Biochemist: The target is a PIN family toxin component of a toxin-antitoxin system from Thiothrix: MNQEKKRVIFDTNALISAVIKPDSFPSFVFEYAKTHEHLFYSSATLAELRRVVDLPKFETYRRRFGDNREGFFLSYQEQATEANPAFTVTDCRDKDDNKFLALALSVDAEIIVSGDSDLLVLNPYQNIRILTIRQYAQDRGLAD

The starting minibinder is: QDDEFTHREALRIIAAIMRGEFESRGLDPTDEEGIEYLRKHAKKIAKDLSDEDIEEILKLLLQ

Modelled complex:
């Protein structure tokens, strides 16, 4: 199925789900997105991802499933575009999530893929859809 | 709970990924070169693919 690429942003929780467990639904969906969408991150969102993925609570996953961090970051930064908004927003109840909204506005994103209820409740944010991983997959014809 | 998906959904997603790879590289799934690429590189996406799984992915690519 050949679909037109969309401008897409994944929040930190969605990306953590993809990196910590290979051969999982989030991992496969993100792998699809890397090759079929225009992905964006900012220096701020990348820094948050690095800080969160390095948390000790994920060491159990790394011991069980292998340490996928370096390959993930190399691939993500190679295939996605860095953009840094010149402005901020305050629309999200969780202040740490506003950087995803600002990024999305700055690149004219079509979709934010999120596992965070504070972002999801804002759907639609202007013309931007905010979808769970499964909802994104359904939108792209990958899941029922 | 969001981690739960069917084997069919997994193969569908893998086929979609491989279709993008085929398009970018100019490969054809009816061609021996394309089939060999599929066998070699689908397992980089998912570790536990059987030969039957590879054949199903090929079938999906031909749709």
């Amino acid at each position: 199925m050949n679909q037109e690429k969309k401008r897409v942003i994944f929040d930190t929780n969605a990306l953590i789900s993809a990196v910590i467990k290979p051969d999982s639904f989030p991992s496969f969906v993100f792998e699809y997105a890397k090759t079929h969408e225009h992905l964006f991150y900012s220096s701020a969102t990348l820094a948050e991802l690095r800080r969160v993925v390095d948390l000790p609570k994920f060491e159990t996953y790394r011991r069980r499933f292998g340490d996928n961090r370096e390959g993930f970051f190399l691939s993500y930064q190679e295939q996605a575009t860095e953009a840094n908004p010149a402005f901020t927003v305050t629309d999200c109840r969780d202040k740490d999530d506003n950087k995803f909204l600002a990024l999305a506005l700055s690149v004219d994103a079509e979709i934010i893929v999120s596992g965070d209820s504070d972002l999801l409740v804002l759907n639609p944010y202007q013309n931007i859809r905010i979808l769970t991983i499964r909802q994104y997959a359904q939108d792209r014809g990958l899941a029922d | 709970q969001d981690d739960e998906f069917t084997h069919r959904e997994a193969l569908r997603i893998i086929a979609a990924i491989m279709r993008g790879e085929f398009e970018s590289r100019g490969l054809d799934p009816t061609d021996e070169e394309g089939i060999e690429y599929l066998r070699k590189h689908a397992k980089k996406i998912a570790k536990d693919l059987s030969d039957e799984d590879i054949e199903e992915i090929l079938k999906l690519l031909l749709q």

Structural biologist: All structures and outcomes here are computed, not measured, and real binding may differ.

Biochemist: The first round gives the binder tyrosines in place of Asp2, which has no steady contact, and Arg12, which touches target Leu142 and salt-bridges target Asp144. What is the consequence?

Structural biologist: Reduced predicted binding, with no reliable placement on the target. Losing the salt bridge may contribute. The starting design remains our baseline.

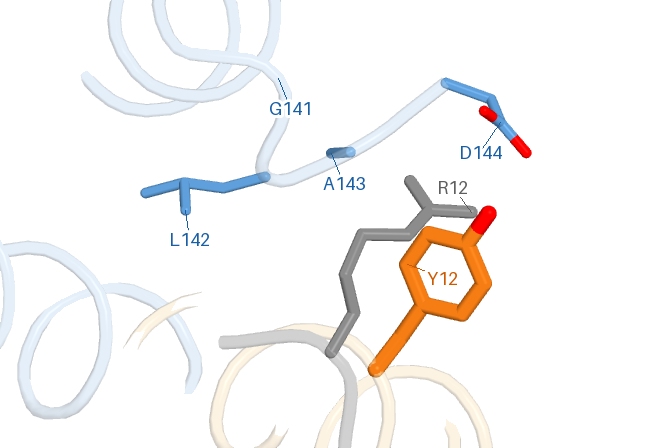
Tyrosine in place of Arg12 near target Leu142 and Asp144, with the old side chain gray, the new orange and target residues blue. Each close-up shows one of several predicted models, with close polar atoms joined by dashes; the text counts only contacts that most of the models share.

Biochemist: Next, leucine replaces Ala10 and valine Ile45, both against target Phe28; arginine replaces Lys47, which grazes target Asp23; and threonine replaces Ser50, which lacks steady contact. Does affinity improve?

Structural biologist: Yes, predicted affinity improves, and this becomes the baseline. The contact partners stay the same. Leucine may cover the aromatic ring more fully, but no change is isolated.

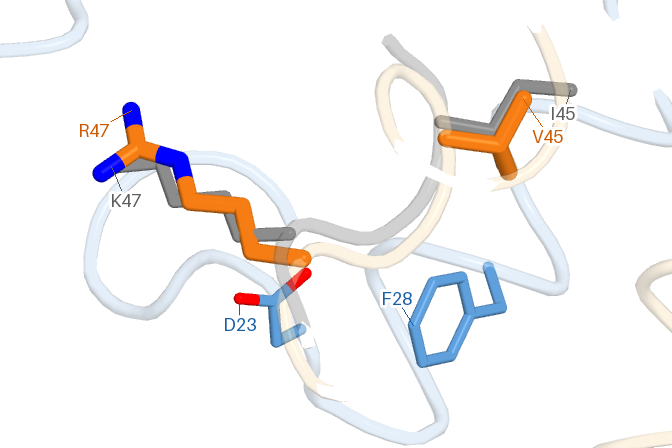
Valine in place of Ile45 and arginine in place of Lys47, with target Asp23 and Phe28.

Biochemist: Binder Glu9 salt-bridges target Arg134 and hydrogen-bonds to the backbone of target Asp144; binder Ile13 rests on target Phe25, Phe28 and Leu142. Which way do arginine and asparagine, respectively, push binding?

Structural biologist: Sharply downward in the prediction, leaving no dependable pose. Arginine probably repels target Arg134, while polar asparagine suits a hydrophobic patch poorly.

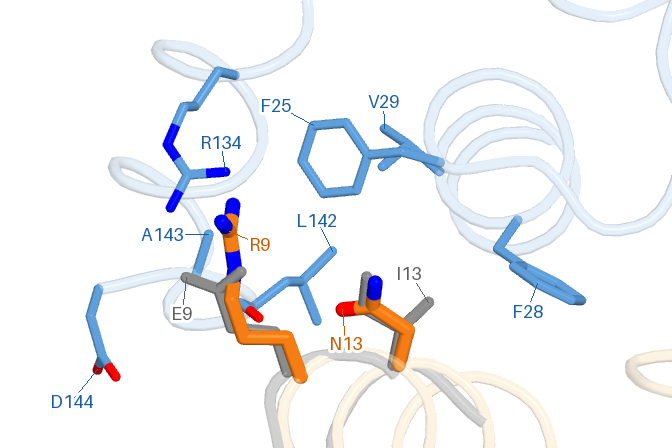
Arginine in place of Glu9 and asparagine in place of Ile13, overlaid on the earlier pose near target Phe28 and Arg134.

Biochemist: Binder Phe5 touches target Ser24, Phe25 and Phe28, and binder Leu10 shares that last ring. Will asparagine at 5 and phenylalanine at 10 engage the target more strongly?

Structural biologist: No, far less strongly as modelled, and the placement is uncertain. Asparagine gives up aromatic packing, and phenylalanine may crowd position 10.

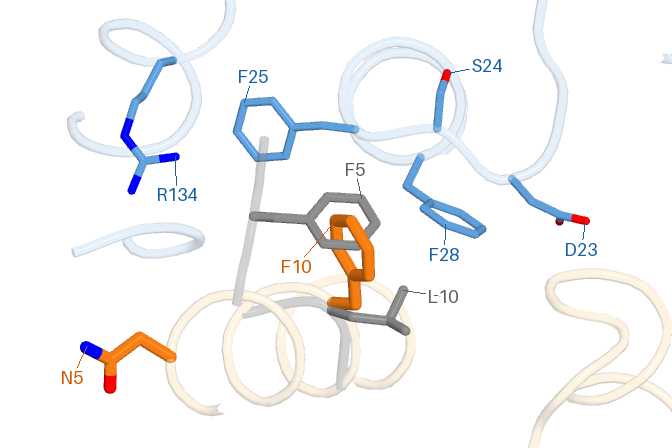
Asparagine in place of Phe5 and phenylalanine in place of Leu10, overlaid on the earlier pose near target Phe25 and Phe28.

Biochemist: Take valine in place of that same Phe5, and aspartate in place of Glu4, whose backbone hydrogen-bonds to target Arg134. Does the binder hold tighter?

Structural biologist: Seemingly not; its predicted grip loosens greatly, and no clear complex emerges. The missing ring is again a suspect, though aspartate could contribute.

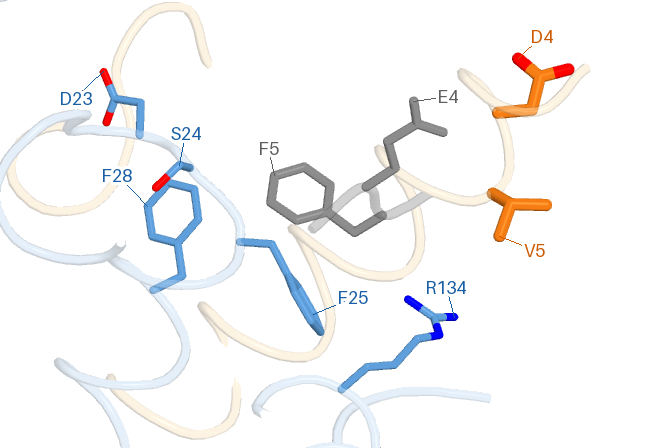
Valine in place of Phe5 and aspartate in place of Glu4, overlaid on the earlier pose near target Phe25, Phe28 and Arg134.

Biochemist: Neither His41 nor Asp48 of the baseline steadily contacts the target. Is asparagine at 41 with lysine at 48 an upgrade?

Structural biologist: Yes, a predicted upgrade, and both carry forward. Neither gains a steady contact, and binder Phe5 leaves target Ser24, so contacts don't explain it. Binder Asp48 lies near target Asp23 in the starting design, so reduced repulsion is possible.

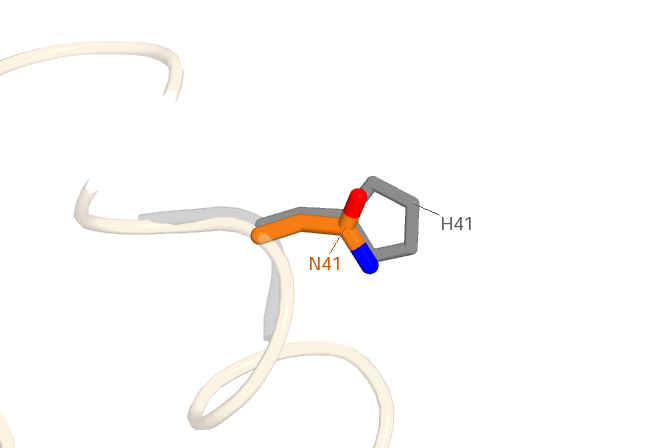
Asparagine in place of His41, with no target residue close enough to draw.

Biochemist: What follows from glycine in place of Asp2, which now brushes target Phe25, and lysine in place of Glu9, the partner of target Arg134?

Structural biologist: Greatly reduced computed binding, without a trustworthy pose. Reversing the charge at 9 plausibly turns attraction into repulsion.

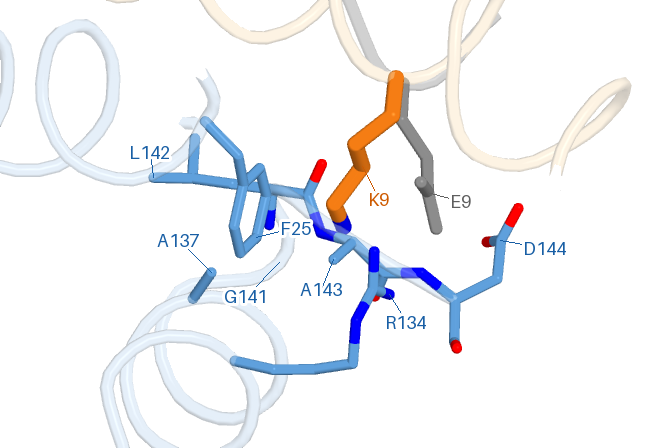
Lysine in place of Glu9, overlaid on the earlier pose near target Arg134 and Asp144.

Biochemist: Binder Glu9 and Arg12 pair with target Arg134 and Asp144. Does affinity improve with valine at 9 and isoleucine at 12?

Structural biologist: No, predicted affinity drops steeply, and the binder has no settled position. Hydrocarbon side chains cannot make either salt bridge, which likely matters.

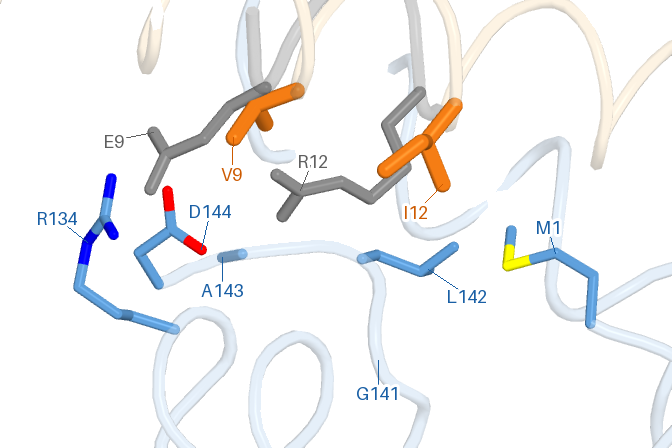
Valine in place of Glu9 and isoleucine in place of Arg12, overlaid on the earlier pose near target Arg134 and Asp144.

Biochemist: Lysine again replaces the salt-bridging Glu9, now with tyrosine in place of Ile14, which touches target Phe28. Where does binding go?

Structural biologist: Far downward, by prediction, with no convincing arrangement. Every variant lacking Glu9 fares badly, which implicates it, although it never changes alone.

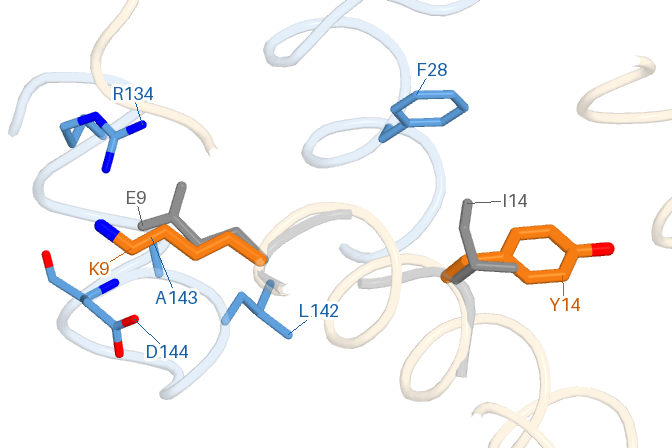
Lysine in place of Glu9 and tyrosine in place of Ile14, overlaid on the earlier pose near target Phe28 and Arg134.

Biochemist: Now methionine replaces Asp2, beside target Phe25; tryptophan replaces Arg12, paired with target Asp144; asparagine replaces Ile17, against target Phe28, Glu31 and Tyr32; and phenylalanine replaces Ala46, against target Phe28. Will the binder engage more strongly?

Structural biologist: No, much less strongly in the prediction, with its position unresolved. A lost salt bridge, lost packing or crowding could each contribute.

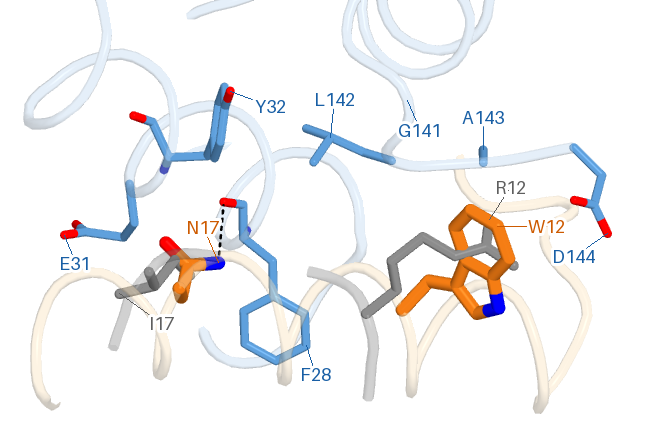
Asparagine in place of Ile17 and tryptophan in place of Arg12, near target Phe28, Tyr32 and Asp144.

Biochemist: Pair that same asparagine in place of Ile17 with tryptophan in place of Phe5, which lies on target Phe25 and Phe28. A tighter hold?

Structural biologist: Seemingly not; the modelled grip loosens. Tryptophan leaves target Phe28 and reaches target Val29, Ile133, Arg134, Ala137 and Ala143. Asparagine hydrogen-bonds to the target backbone at Phe28 and Tyr32. These gains may not repay the displaced ring and the cost of stripping water from an amide.

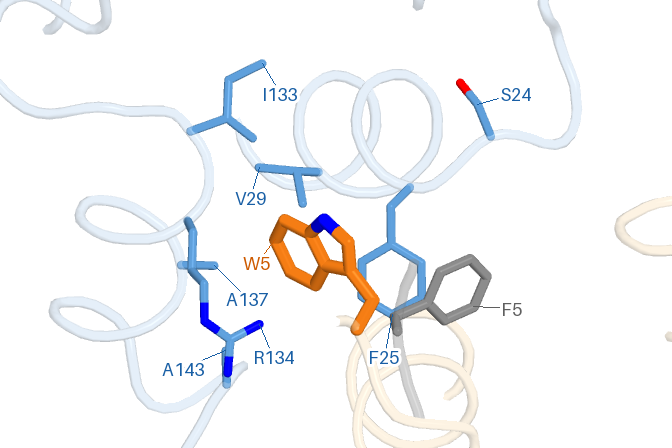
Tryptophan in place of Phe5, near target Phe25, Val29 and Arg134.

Biochemist: At those same packing positions, is tyrosine in place of Phe5 with valine in place of Ile17 an upgrade?

Structural biologist: Yes, a computed upgrade, and the new baseline. Tyrosine keeps both aromatic partners and hydrogen-bonds to the backbone of target Asp23; valine retains target Glu31 and Tyr32. Binder Arg12 also gains a hydrogen bond to the backbone of target Leu142. Adding polar bonds while preserving most packing may explain it.

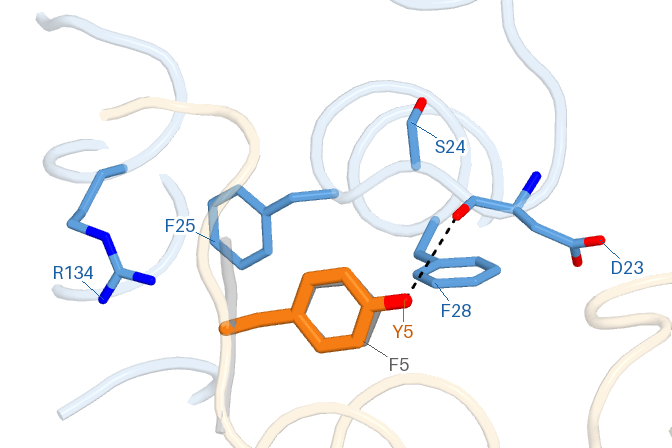
Tyrosine in place of Phe5, near target Asp23, Phe25 and Phe28.

Biochemist: What results from phenylalanine back in place of that hydrogen-bonding Tyr5, plus glycine in place of Ala46, which touches target Phe28?

Structural biologist: Much reduced predicted binding. The ring loses its hydrogen bond and shifts toward target Arg134 and Ala143, while glycine only skims target Asp23. Both positions abandon target Phe28, a likely cause, and glycine may also slacken the loop.

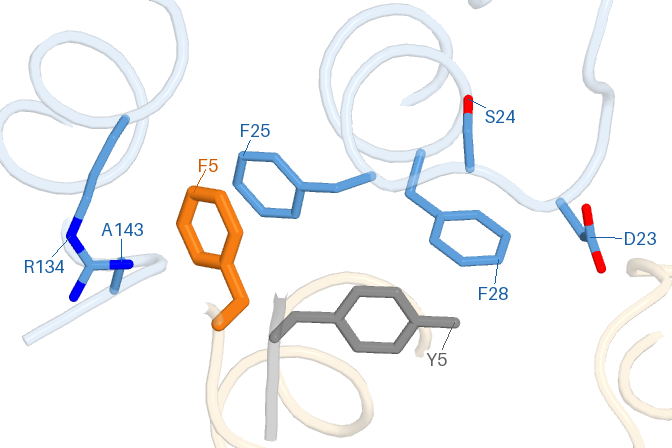
Phenylalanine in place of Tyr5, near target Phe25, Phe28 and Arg134.

Biochemist: Binder Leu10 touches target Phe28; binder Arg47 touches target Pro22 and salt-bridges target Asp23. Does restoring alanine and lysine, respectively, improve affinity?

Structural biologist: No, expected affinity drops sharply. Alanine still reaches the ring, but lysine keeps only a backbone hydrogen bond to target Asp23. Thinner packing or the lost salt bridge could be responsible.

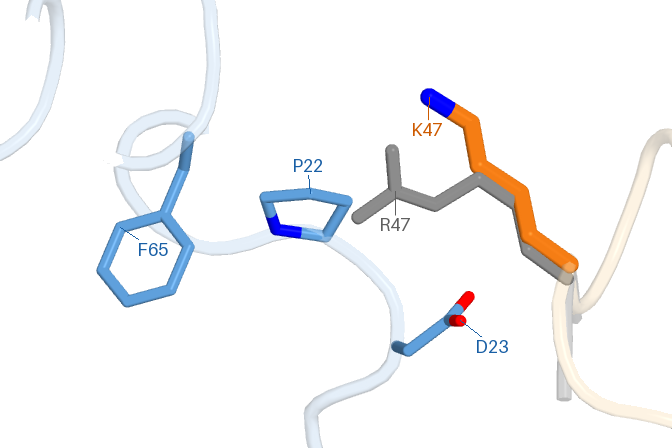
Lysine in place of Arg47, near target Pro22 and Asp23.

Biochemist: How about serine in place of that Arg47, with arginine in place of Glu21, which scarcely reaches target Thr35? Which way does binding move?

Structural biologist: Upward, as predicted, giving a new baseline. Binder Arg21 salt-bridges target Glu31, and serine hydrogen-bonds to target Asp23 through both backbone and side chain. Either could help, and a positive charge at 47 appears dispensable here.

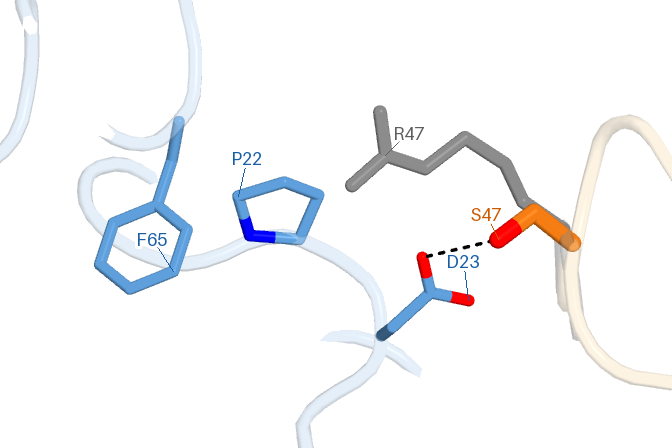
Serine in place of Arg47, near target Pro22 and Asp23.

Biochemist: Asparagine replaces Gln1, which grazes target Arg134, and alanine replaces Arg19, which leans on target Met1. Will the binder engage more strongly?

Structural biologist: No, about as strongly in the prediction, so the baseline stands. Both contacts fade, suggesting they contribute little.

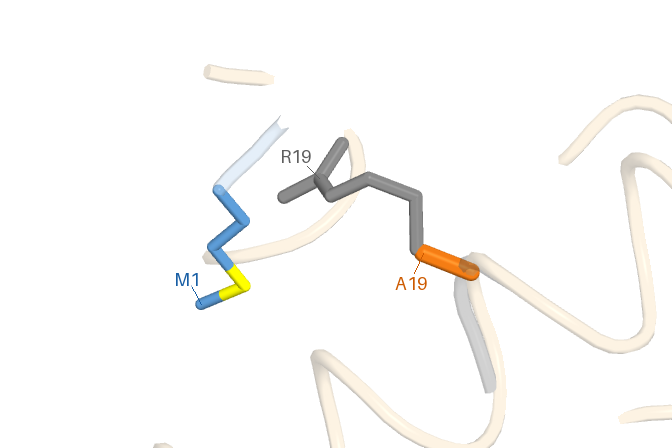
Alanine in place of Arg19, with target Met1.

Biochemist: Combine the same alanine in place of Arg19 with arginine in place of Glu56, which has no lasting contact. Does that hold tighter?

Structural biologist: Seemingly not; the computed grip stays similar, and neither change is kept. Alanine just brushes target Met1 and arginine finds no steady partner, so both positions look peripheral.

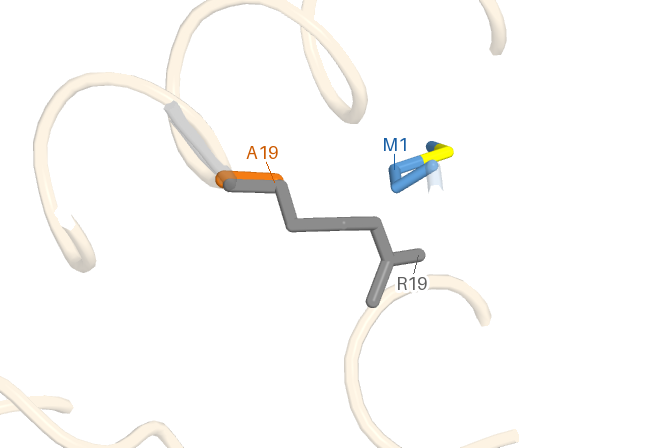
Alanine in place of Arg19, beside target Met1.

Biochemist: Which design is best overall?

Structural biologist: The baseline carrying Tyr5, Leu10, Val17, Arg21, Asn41, Val45, Ser47, Lys48 and Thr50. Its interface is confidently modelled, and its predicted binding is far better than the starting design's: QDDEYTHRELLRIIAAVMRGRFESRGLDPTDEEGIEYLRKNAKKVASKLTDEDIEEILKLLLQ

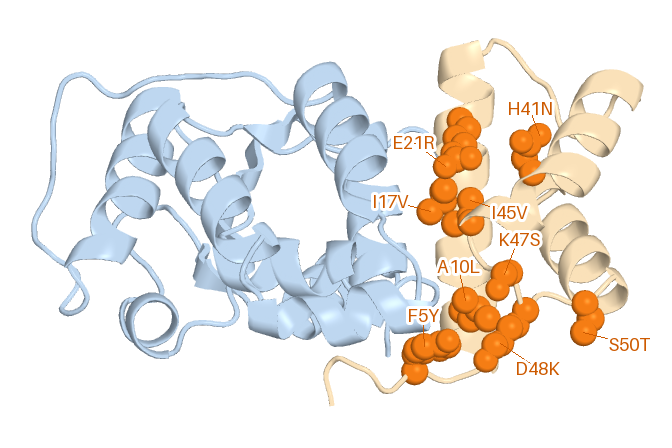
The final complex, target pale blue and binder pale orange, with side chains that differ from the start as orange spheres.

Biochemist: What does this target want from a binder?

Structural biologist: The predictions favor hydrophobic cover for target Phe28, from binder Tyr5, Leu10, Ile13, Ile14 and Ala46, with positions 5 and 13 also covering target Phe25. Tyrosine fares best at 5, though its hydrogen bond is absent from the final model. Small nonpolar residues at binder positions 16 and 17 meet target Tyr32.

Around that patch, they favor complementary polar partners: binder Glu9 for target Arg134, binder Arg8 and Arg12 for target Asp144, binder Arg21 for target Glu31, and binder Ser47 for target Asp23.

They disfavor losing the binder's charges at 9 or 12, a nonaromatic or oversized residue at 5, asparagine at 13 or 17, and glycine or a bulky ring at 46. Because every round combines changes, each single-position preference remains an inference.